# Editing a minibinder against an Enterococcus sortase domain-containing protein

The target is a sortase domain-containing protein from Enterococcus.

Target sequence: MLYSQESRDFSHERFNLPVFQGANSDTLSLGVASTYYLDTEMGNGNYILAGYNVDTPSVLLSDMTDLSEGEEIDLIDAHYKYQYEVSKRGKISDYSQVVQSKENNSFLSLPKAGKKPLLTLLAFQANNMKKCDVIQCELVNVEKINK

Starting minibinder: MTEKMRKEAIEYIKFTADVALDDAGIEDKEASFRNFMEAVEEAKKARSAREIARILKENPTFREMRRRLKEKGDLDGLGRLQLMVTLTQMLAMH

Co-folded model of the target and the binder:
């Protein structure tokens, strides 16, 4: 589960989405998805999740751009809660900027040794795949979920 | 997914692959690009995201790019390979 809520308004949930293994038309209509590549996972490496911005409040990743630096995003699986804080924000308005410049592509890098694990959210516009909003977060805490 | 969105995703994959081939220092870019794009076309027909990832990761061009980028410690290039898998999965599903 990918979760974020505004800290000062508990009635305003930005997103609470299932995380699927693998992006496709079906999974992206229901939540966010990861890939089966580079042995990245929740709490390790640079965990990249793809989703849609459908310009509809509280739907999919439409409210992702409301996040500011320092705000919390949680990833939750059966055993752990991974708490991340937003550290970078960006907009990729041209796919050449995503792939041509190492500076512009810093969102896609694996973390260097000794750096915090990363979470990167890619919110593609549902009507324009060339436009993508990006939020990158650093892992700040892992809490075991006791049953 | 609309036909426009499919075309945009394919262009994105092609462009990303071209950059990745340069980053990895692949000498015969035309042949390698064709080899990789054949895998993309095969992967588009797959029934699962896991199978799509397998087809791409087992492709000779993809494997060689990954090997060279790992050897160079090119973390951005490795992330670009991950993006191509994600884009192909988003493109696929008929």
């Amino acid at each position: 589960m990918l979760y974020s809520q505004e800290s000062r308004d508990f009635s305003h949930e930005r997103f609470n989405l299932p995380v699927f293994q693998g992006a496709n038309s079906d999974t992206l209509s229901l939540g966010v998805a990861s890939t089966y590549y580079l042995d990245t996972e929740m709490g390790n490496g640079n965990y990249i999740l793809a989703g849609y911005n459908v310009d509809t409040p509280s739907v999919l990743l439409s409210d992702m751009t409301d996040l500011s630096e320092g705000e919390e995003i949680d990833l939750i699986d059966a055993h752990y809660k991974y708490q991340y804080e937003v550290s970078k924000r960006g907009k990729i308005s041209d796919y050449s900027q995503v792939v041509q410049s190492k500076e512009n592509n810093s969102f896609l890098s694996l973390p260097k040794a000794g750096k915090k694990p990363l979470l990167t959210l890619l919110a593609f516009q549902a009507n324009n795949m060339k436009k993508c909003d990006v939020i990158q977060c650093e892992l700040v805490n892992v809490e075991k979920i006791n049953k | 997914m609309t036909e426009k969105m499919r075309k945009e995703a394919i262009e994105y994959i092609k462009f990303t692959a071209d950059v990745a081939l340069d980053d990895a220092g692949i000498e015969d870019k035309e042949a390698s690009f064709r080899n990789f794009m054949e895998a993309v076309e095969e992967a588009k027909k797959a029934r699962s995201a896991r199978e799509i990832a397998r087809i791409l990761k087992e492709n000779p061009t993809f494997r060689e790019m990954r090997r060279r980028l790992k050897e160079k410690g090119d973390l951005d290039g490795l992330g670009r390979l991950q993006l191509m898998v994600t884009l192909t999965q988003m493109l696929a599903m008929h």

All structures and binding outcomes here are predictions from modeled interfaces; none has been measured.

## E8I

E8I, in the binder's first helix, ranks worse than the starting design, which remains the running best. Neither sequence can be placed reliably on the target, so contacts cannot explain the difference.

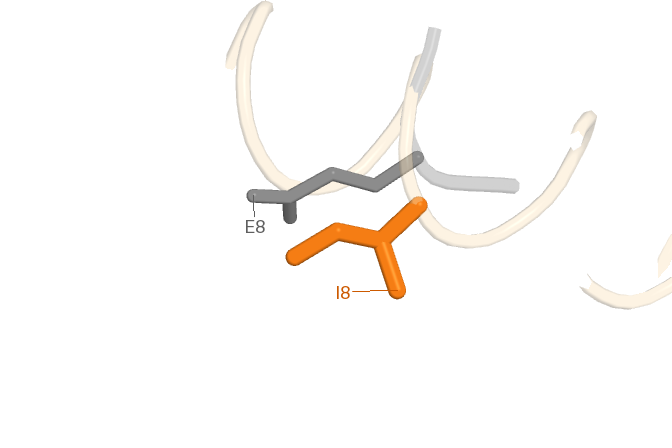
E8I, with the old binder laid onto the new pose, the old side chain gray and the new orange; target residues, blue in close-ups, are too distant to appear. The close-ups each come from a single predicted structure, whose polar contacts are dashed; the description keeps to bonds found in a majority of the models.

## R66Y

With R66Y, predicted binding is greatly improved, and this variant becomes the running best. The binder now has a well-defined pose, with Tyr66 in helix 4 resting against target Leu38. An aromatic ring plausibly suits that hydrophobic neighbor better than a flexible, charged arginine.

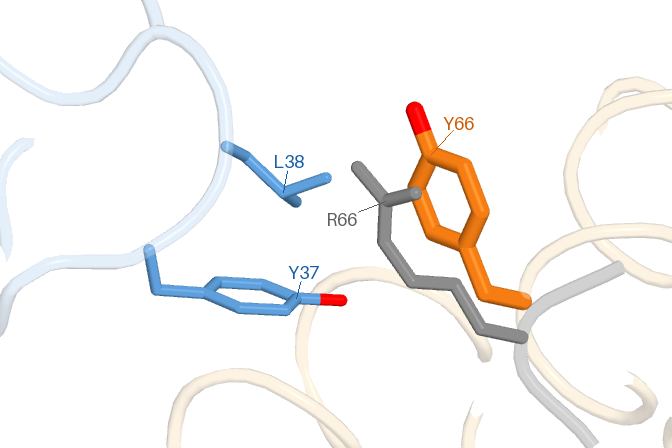
R66Y beside target Tyr37 and Leu38.

## F15Y and V85I

Together, F15Y and V85I rank far worse than the running best. Binder Phe15 lies against target Tyr95, Ser96, Val99 and Gln100, and binder Val85 meets target Thr35; after the edits, the pose becomes uncertain. Each adds a little bulk at an existing contact, so crowding is possible, but neither can be blamed alone.

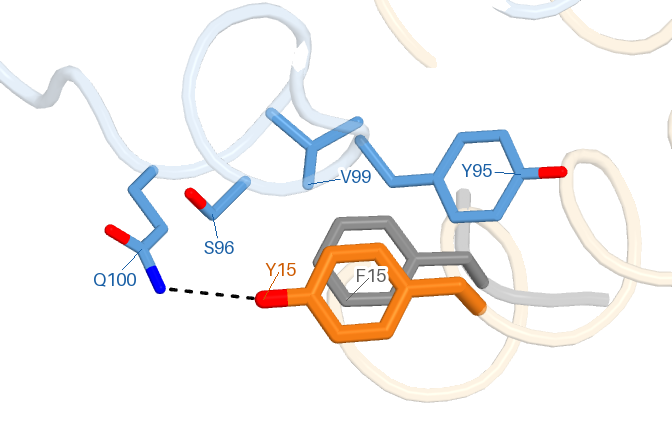
F15Y with target Tyr95, Ser96, Val99 and Gln100.

## D76N

D76N reduces predicted binding. Asp76, in binder helix 5, hydrogen-bonds to target Ser106 and Ser109. Asparagine keeps the Ser109 bond but exchanges Ser106 for the backbone of target Glu103. A carboxylate may be the better acceptor for this pair of serines.

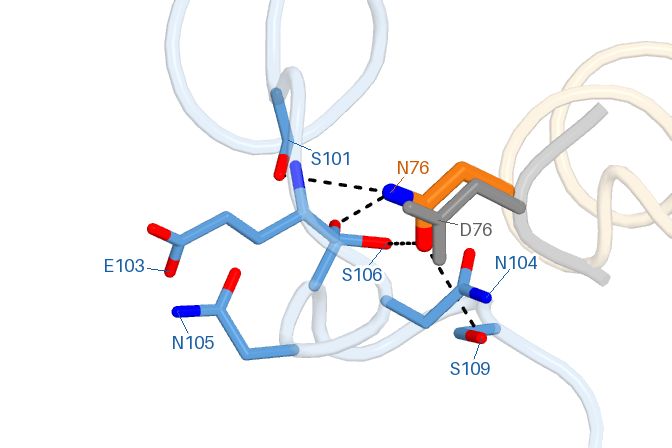
D76N near target Glu103, Ser106 and Ser109.

## Y12K and A49V

The variant carrying Y12K and A49V ranks worse. Binder Tyr12 contacts target Tyr95, Val99 and Phe124, whereas lysine keeps only Tyr95 and adds Met129. Binder position 49 meets target Gly22 either way. Contacts also shift elsewhere, with losses near the binder's N-terminus, and the two edits' effects cannot be separated.

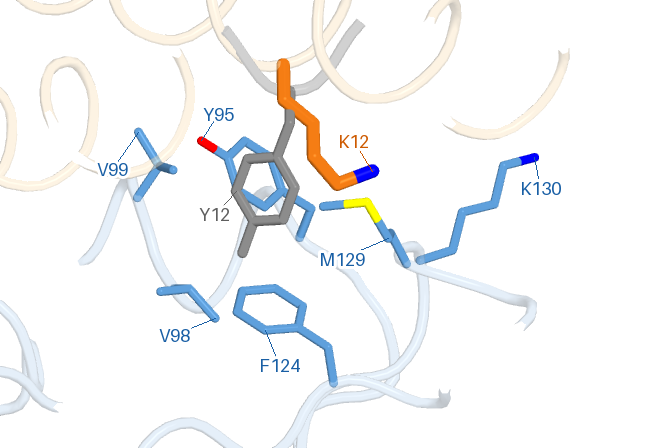
Y12K among target Tyr95, Val99, Phe124 and Met129.

## Q89F

Predicted binding is sharply reduced by Q89F. Gln89, in binder helix 5, hydrogen-bonds to the backbone of target Ala23 and leans on Ala23 and Thr35. With phenylalanine, no dependable pose emerges, perhaps because the ring needs more room and cannot replace that bond.

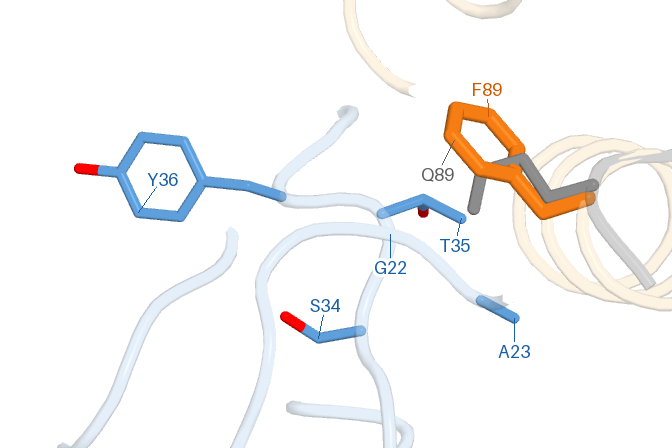
Q89F with target Gly22, Ala23, Thr35 and Tyr36.

## A49N

A49N ranks far worse. Ala49, in binder helix 3, sits against target Gly22, and asparagine leaves the binder's placement unresolved. Contact with glycine means a close approach to the backbone, which probably leaves little room for a polar amide.

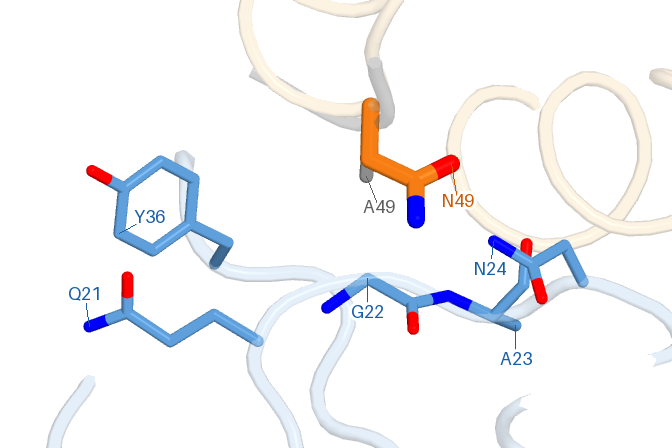
A49N beside target Gly22, Ala23 and Tyr36.

## Q82S

Q82S greatly reduces predicted binding. Gln82 reaches from binder helix 5 to target Tyr37 and Ile48, while the serine variant cannot be positioned with confidence. Serine is likely too short to span that gap.

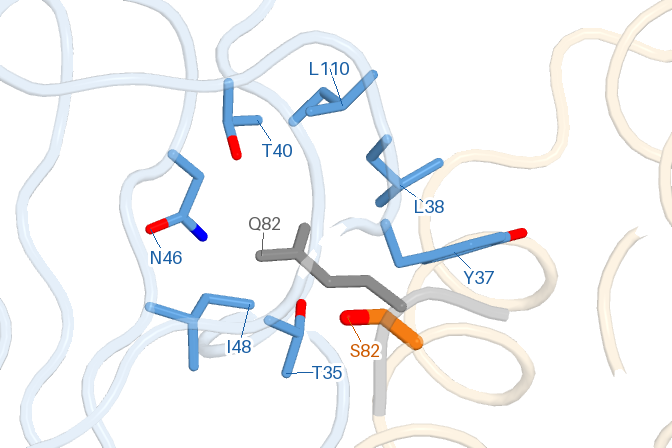
Q82S facing target Tyr37, Thr40, Asn46 and Ile48.

## A9L and Y12N

A9L with Y12N improves predicted binding, and both join R66Y in the running best. Binder Ala9 only grazes target Met129, but leucine makes a real contact. Binder Asn12 gives up the tyrosine's contacts with target Val99 and Phe124, keeps Tyr95, and hydrogen-bonds to the Met129 backbone. Nearby, binder Thr16 gains a hydrogen bond to target Tyr95. Holding Met129 through both packing and a backbone bond may explain the gain, though neither edit is tested alone.

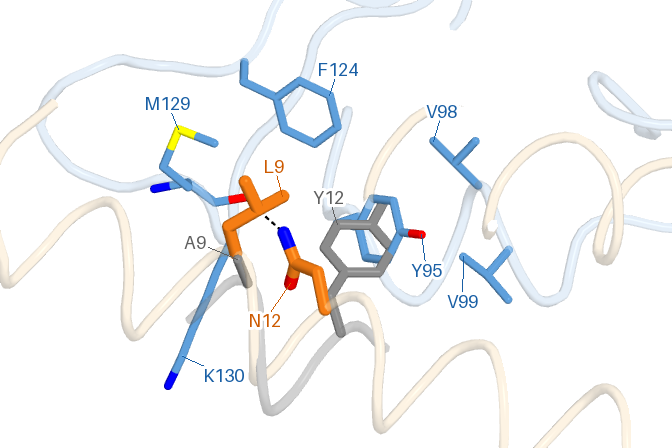
A9L and Y12N with target Tyr95, Val99, Phe124 and Met129.

## L81N

Against the new running best, L81N ranks far worse. Leu81, in binder helix 5, only brushes target Tyr37, yet with asparagine the pose is no longer reliable. So faint a contact does not explain the loss.

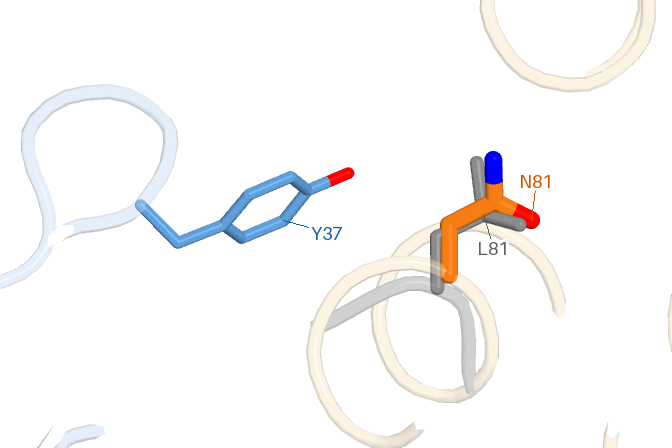
L81N near target Tyr37, with the variant laid onto the earlier design's pose.

## L81E

With L81E, predicted binding is greatly reduced. Again a marginal contact with target Tyr37 gives way to an uncertain pose. Since an amide and an acid behave alike, position 81 may need a nonpolar side chain, possibly for the binder's own packing.

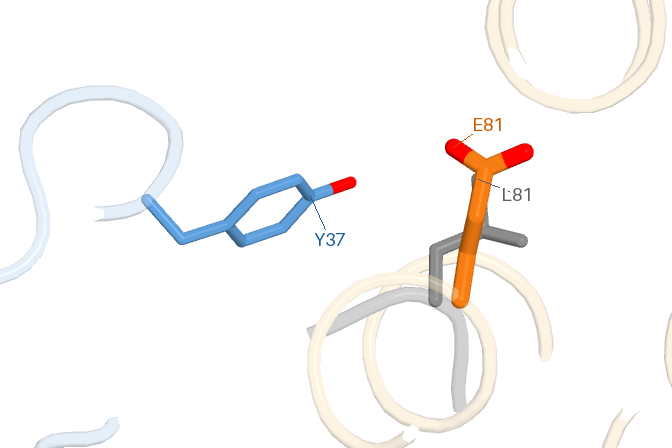
L81E near target Tyr37, with the variant overlaid on the earlier design's pose.

## L81V

L81V ranks better and is carried into the running best. Valine lacks even the leucine's light touch on target Tyr37, but binder Met1, Ala49 and Ala53 gain contacts with target Ser25, Tyr36 and Tyr37, respectively, while binder Gln82 and Met90 lose some. The benefit looks indirect: a smaller side chain that stays nonpolar may let helix 3 settle closer to the target.

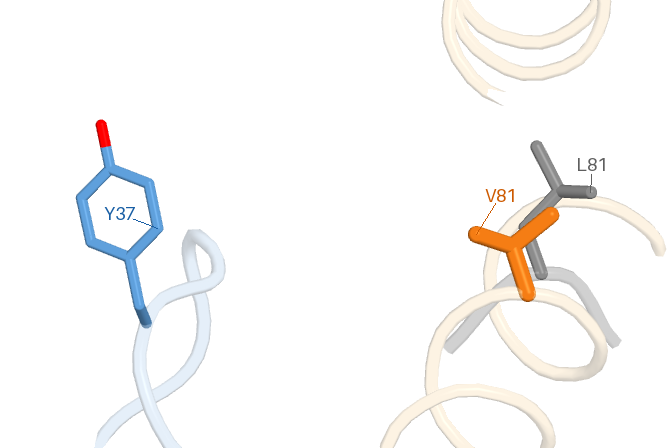
L81V with target Tyr37.

## F15Y and Q82M

Combining F15Y and Q82M reduces predicted binding. Binder Tyr15 keeps the phenylalanine's contacts and adds a hydrogen bond to target Gln100. In the running best, binder Gln82 nestles among target Thr35, Leu38, Thr40 and Ile48, hydrogen-bonding to Thr40 and the Asn46 backbone; methionine trades all this for contact with Tyr37. That lost network is a plausible cause, although F15Y may contribute.

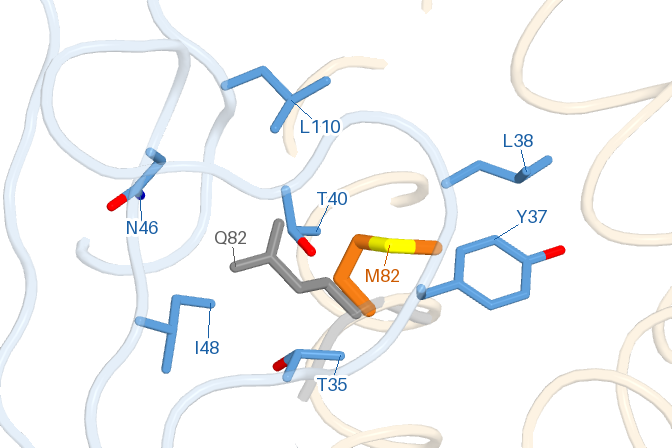
Q82M among target Thr35, Tyr37, Leu38, Thr40, Asn46 and Ile48.

## Y66H and L75M

The pair Y66H and L75M ranks worse. Binder His66 contacts and hydrogen-bonds to target Tyr37, leaving Leu38, the tyrosine's partner. Binder Met75 retains the leucine's packing and backbone hydrogen bond with target Leu110 but loses Lys112. Either loss could matter.

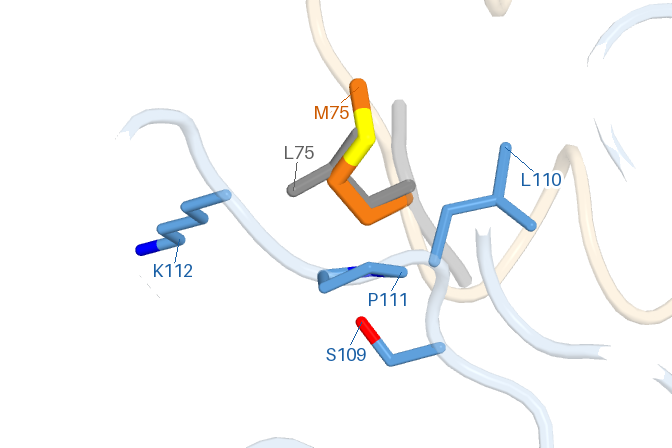
L75M alongside target Ser109, Leu110, Pro111 and Lys112.

## Q82S with Leu9, Asn12 and Val81

Made on the current running best, Q82S reduces predicted binding. The pose survives this time, but serine only skims target Thr35, Tyr37, Thr40, Asn46 and Ile48, and the glutamine's hydrogen bonds disappear. Taken with the methionine variant, this suggests that the site needs both reach and a polar tip.

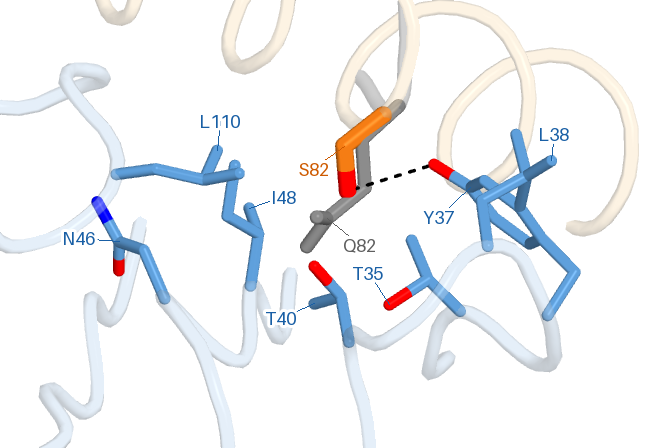
Q82S with target Thr35, Thr40, Asn46 and Ile48.

## K57I and G79V

K57I plus G79V ranks far worse. Binder Lys57 lies along target Tyr37, whereas isoleucine finds no lasting partner. Binder Val79 contacts target Leu108 and Leu110, which glycine scarcely reaches, but binder Arg50 and Ala53 lose their packing against target Tyr36 and Tyr37. Valine may act as a wedge, or losing lysine may loosen helix 3 from the target; this variant cannot distinguish the two.

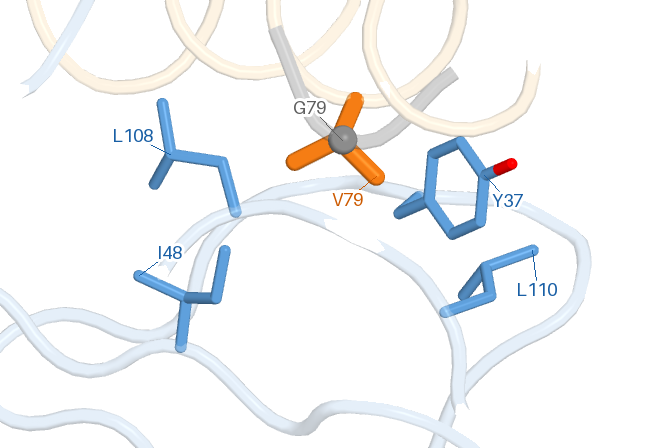
G79V near target Tyr37, Ile48, Leu108 and Leu110.

## T86I

Predicted binding is reduced with T86I. Binder Thr86 hydrogen-bonds to target Thr35, and isoleucine substitutes nonpolar contacts with Thr35 and Ile48. The added packing apparently does not make up for taking away that hydroxyl's partner.

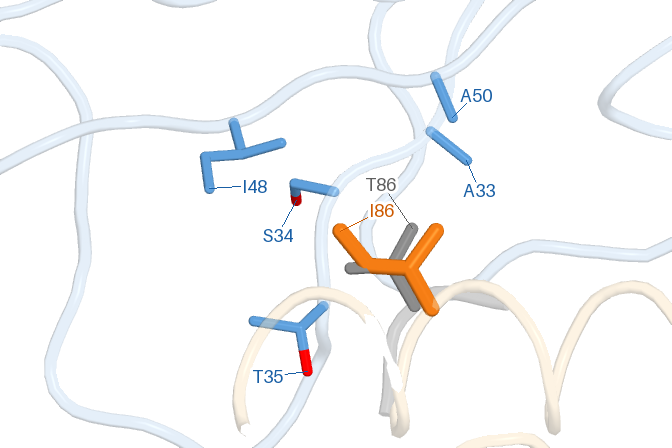
T86I beside target Thr35, Ile48 and Ala50.

## The design with A9L, Y12N, R66Y and L81V

The overall best carries these four edits, ranks far better than the start and has a confidently modeled interface.

Final sequence: MTEKMRKELIENIKFTADVALDDAGIEDKEASFRNFMEAVEEAKKARSAREIARILKENPTFREMYRRLKEKGDLDGLGRVQLMVTLTQMLAMH

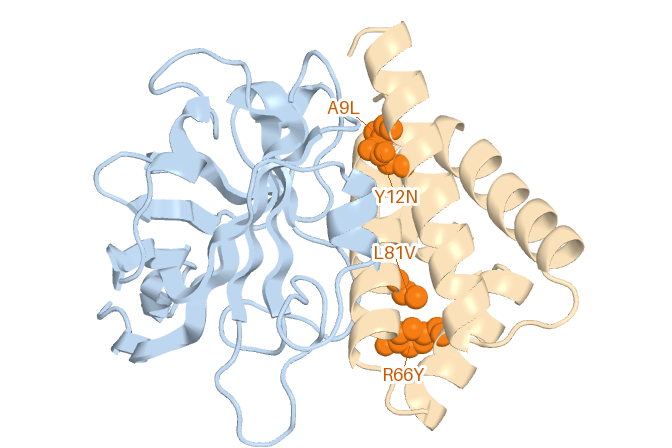
The final complex, with the target pale blue, the binder pale orange and side chains that differ from the start as orange spheres.

## What this target wants from a binder

Binder helix 5 carries much of the modeled interface, and there the predictions favor specific polar side chains: Asp76 by target Ser106 and Ser109, Gln82 reaching target Thr40 and Asn46, Thr86 paired with target Thr35, and Gln89 bonding to target backbone. Around them, binder Leu75, Leu83 and Leu87 cover target Leu110, Leu108, Tyr95 and Phe124, although positions 83 and 87 are untested.

Elsewhere, the predictions favor tyrosine at binder position 66 against target Leu38, and the binder pair Leu9 and Asn12 at target Met129. Binder position 81 does best small and nonpolar, even without a steady target contact, and position 49 does best as alanine. Support for keeping binder Phe15, Lys57, Leu75, Gly79 and Val85 is less direct, since they are changed only in paired edits.

The predictions disfavor polar side chains at binder positions 49 and 81, shortening Gln82, and replacing the hydrogen-bonding side chains of helix 5 with hydrophobic ones, even where the replacement adds local packing.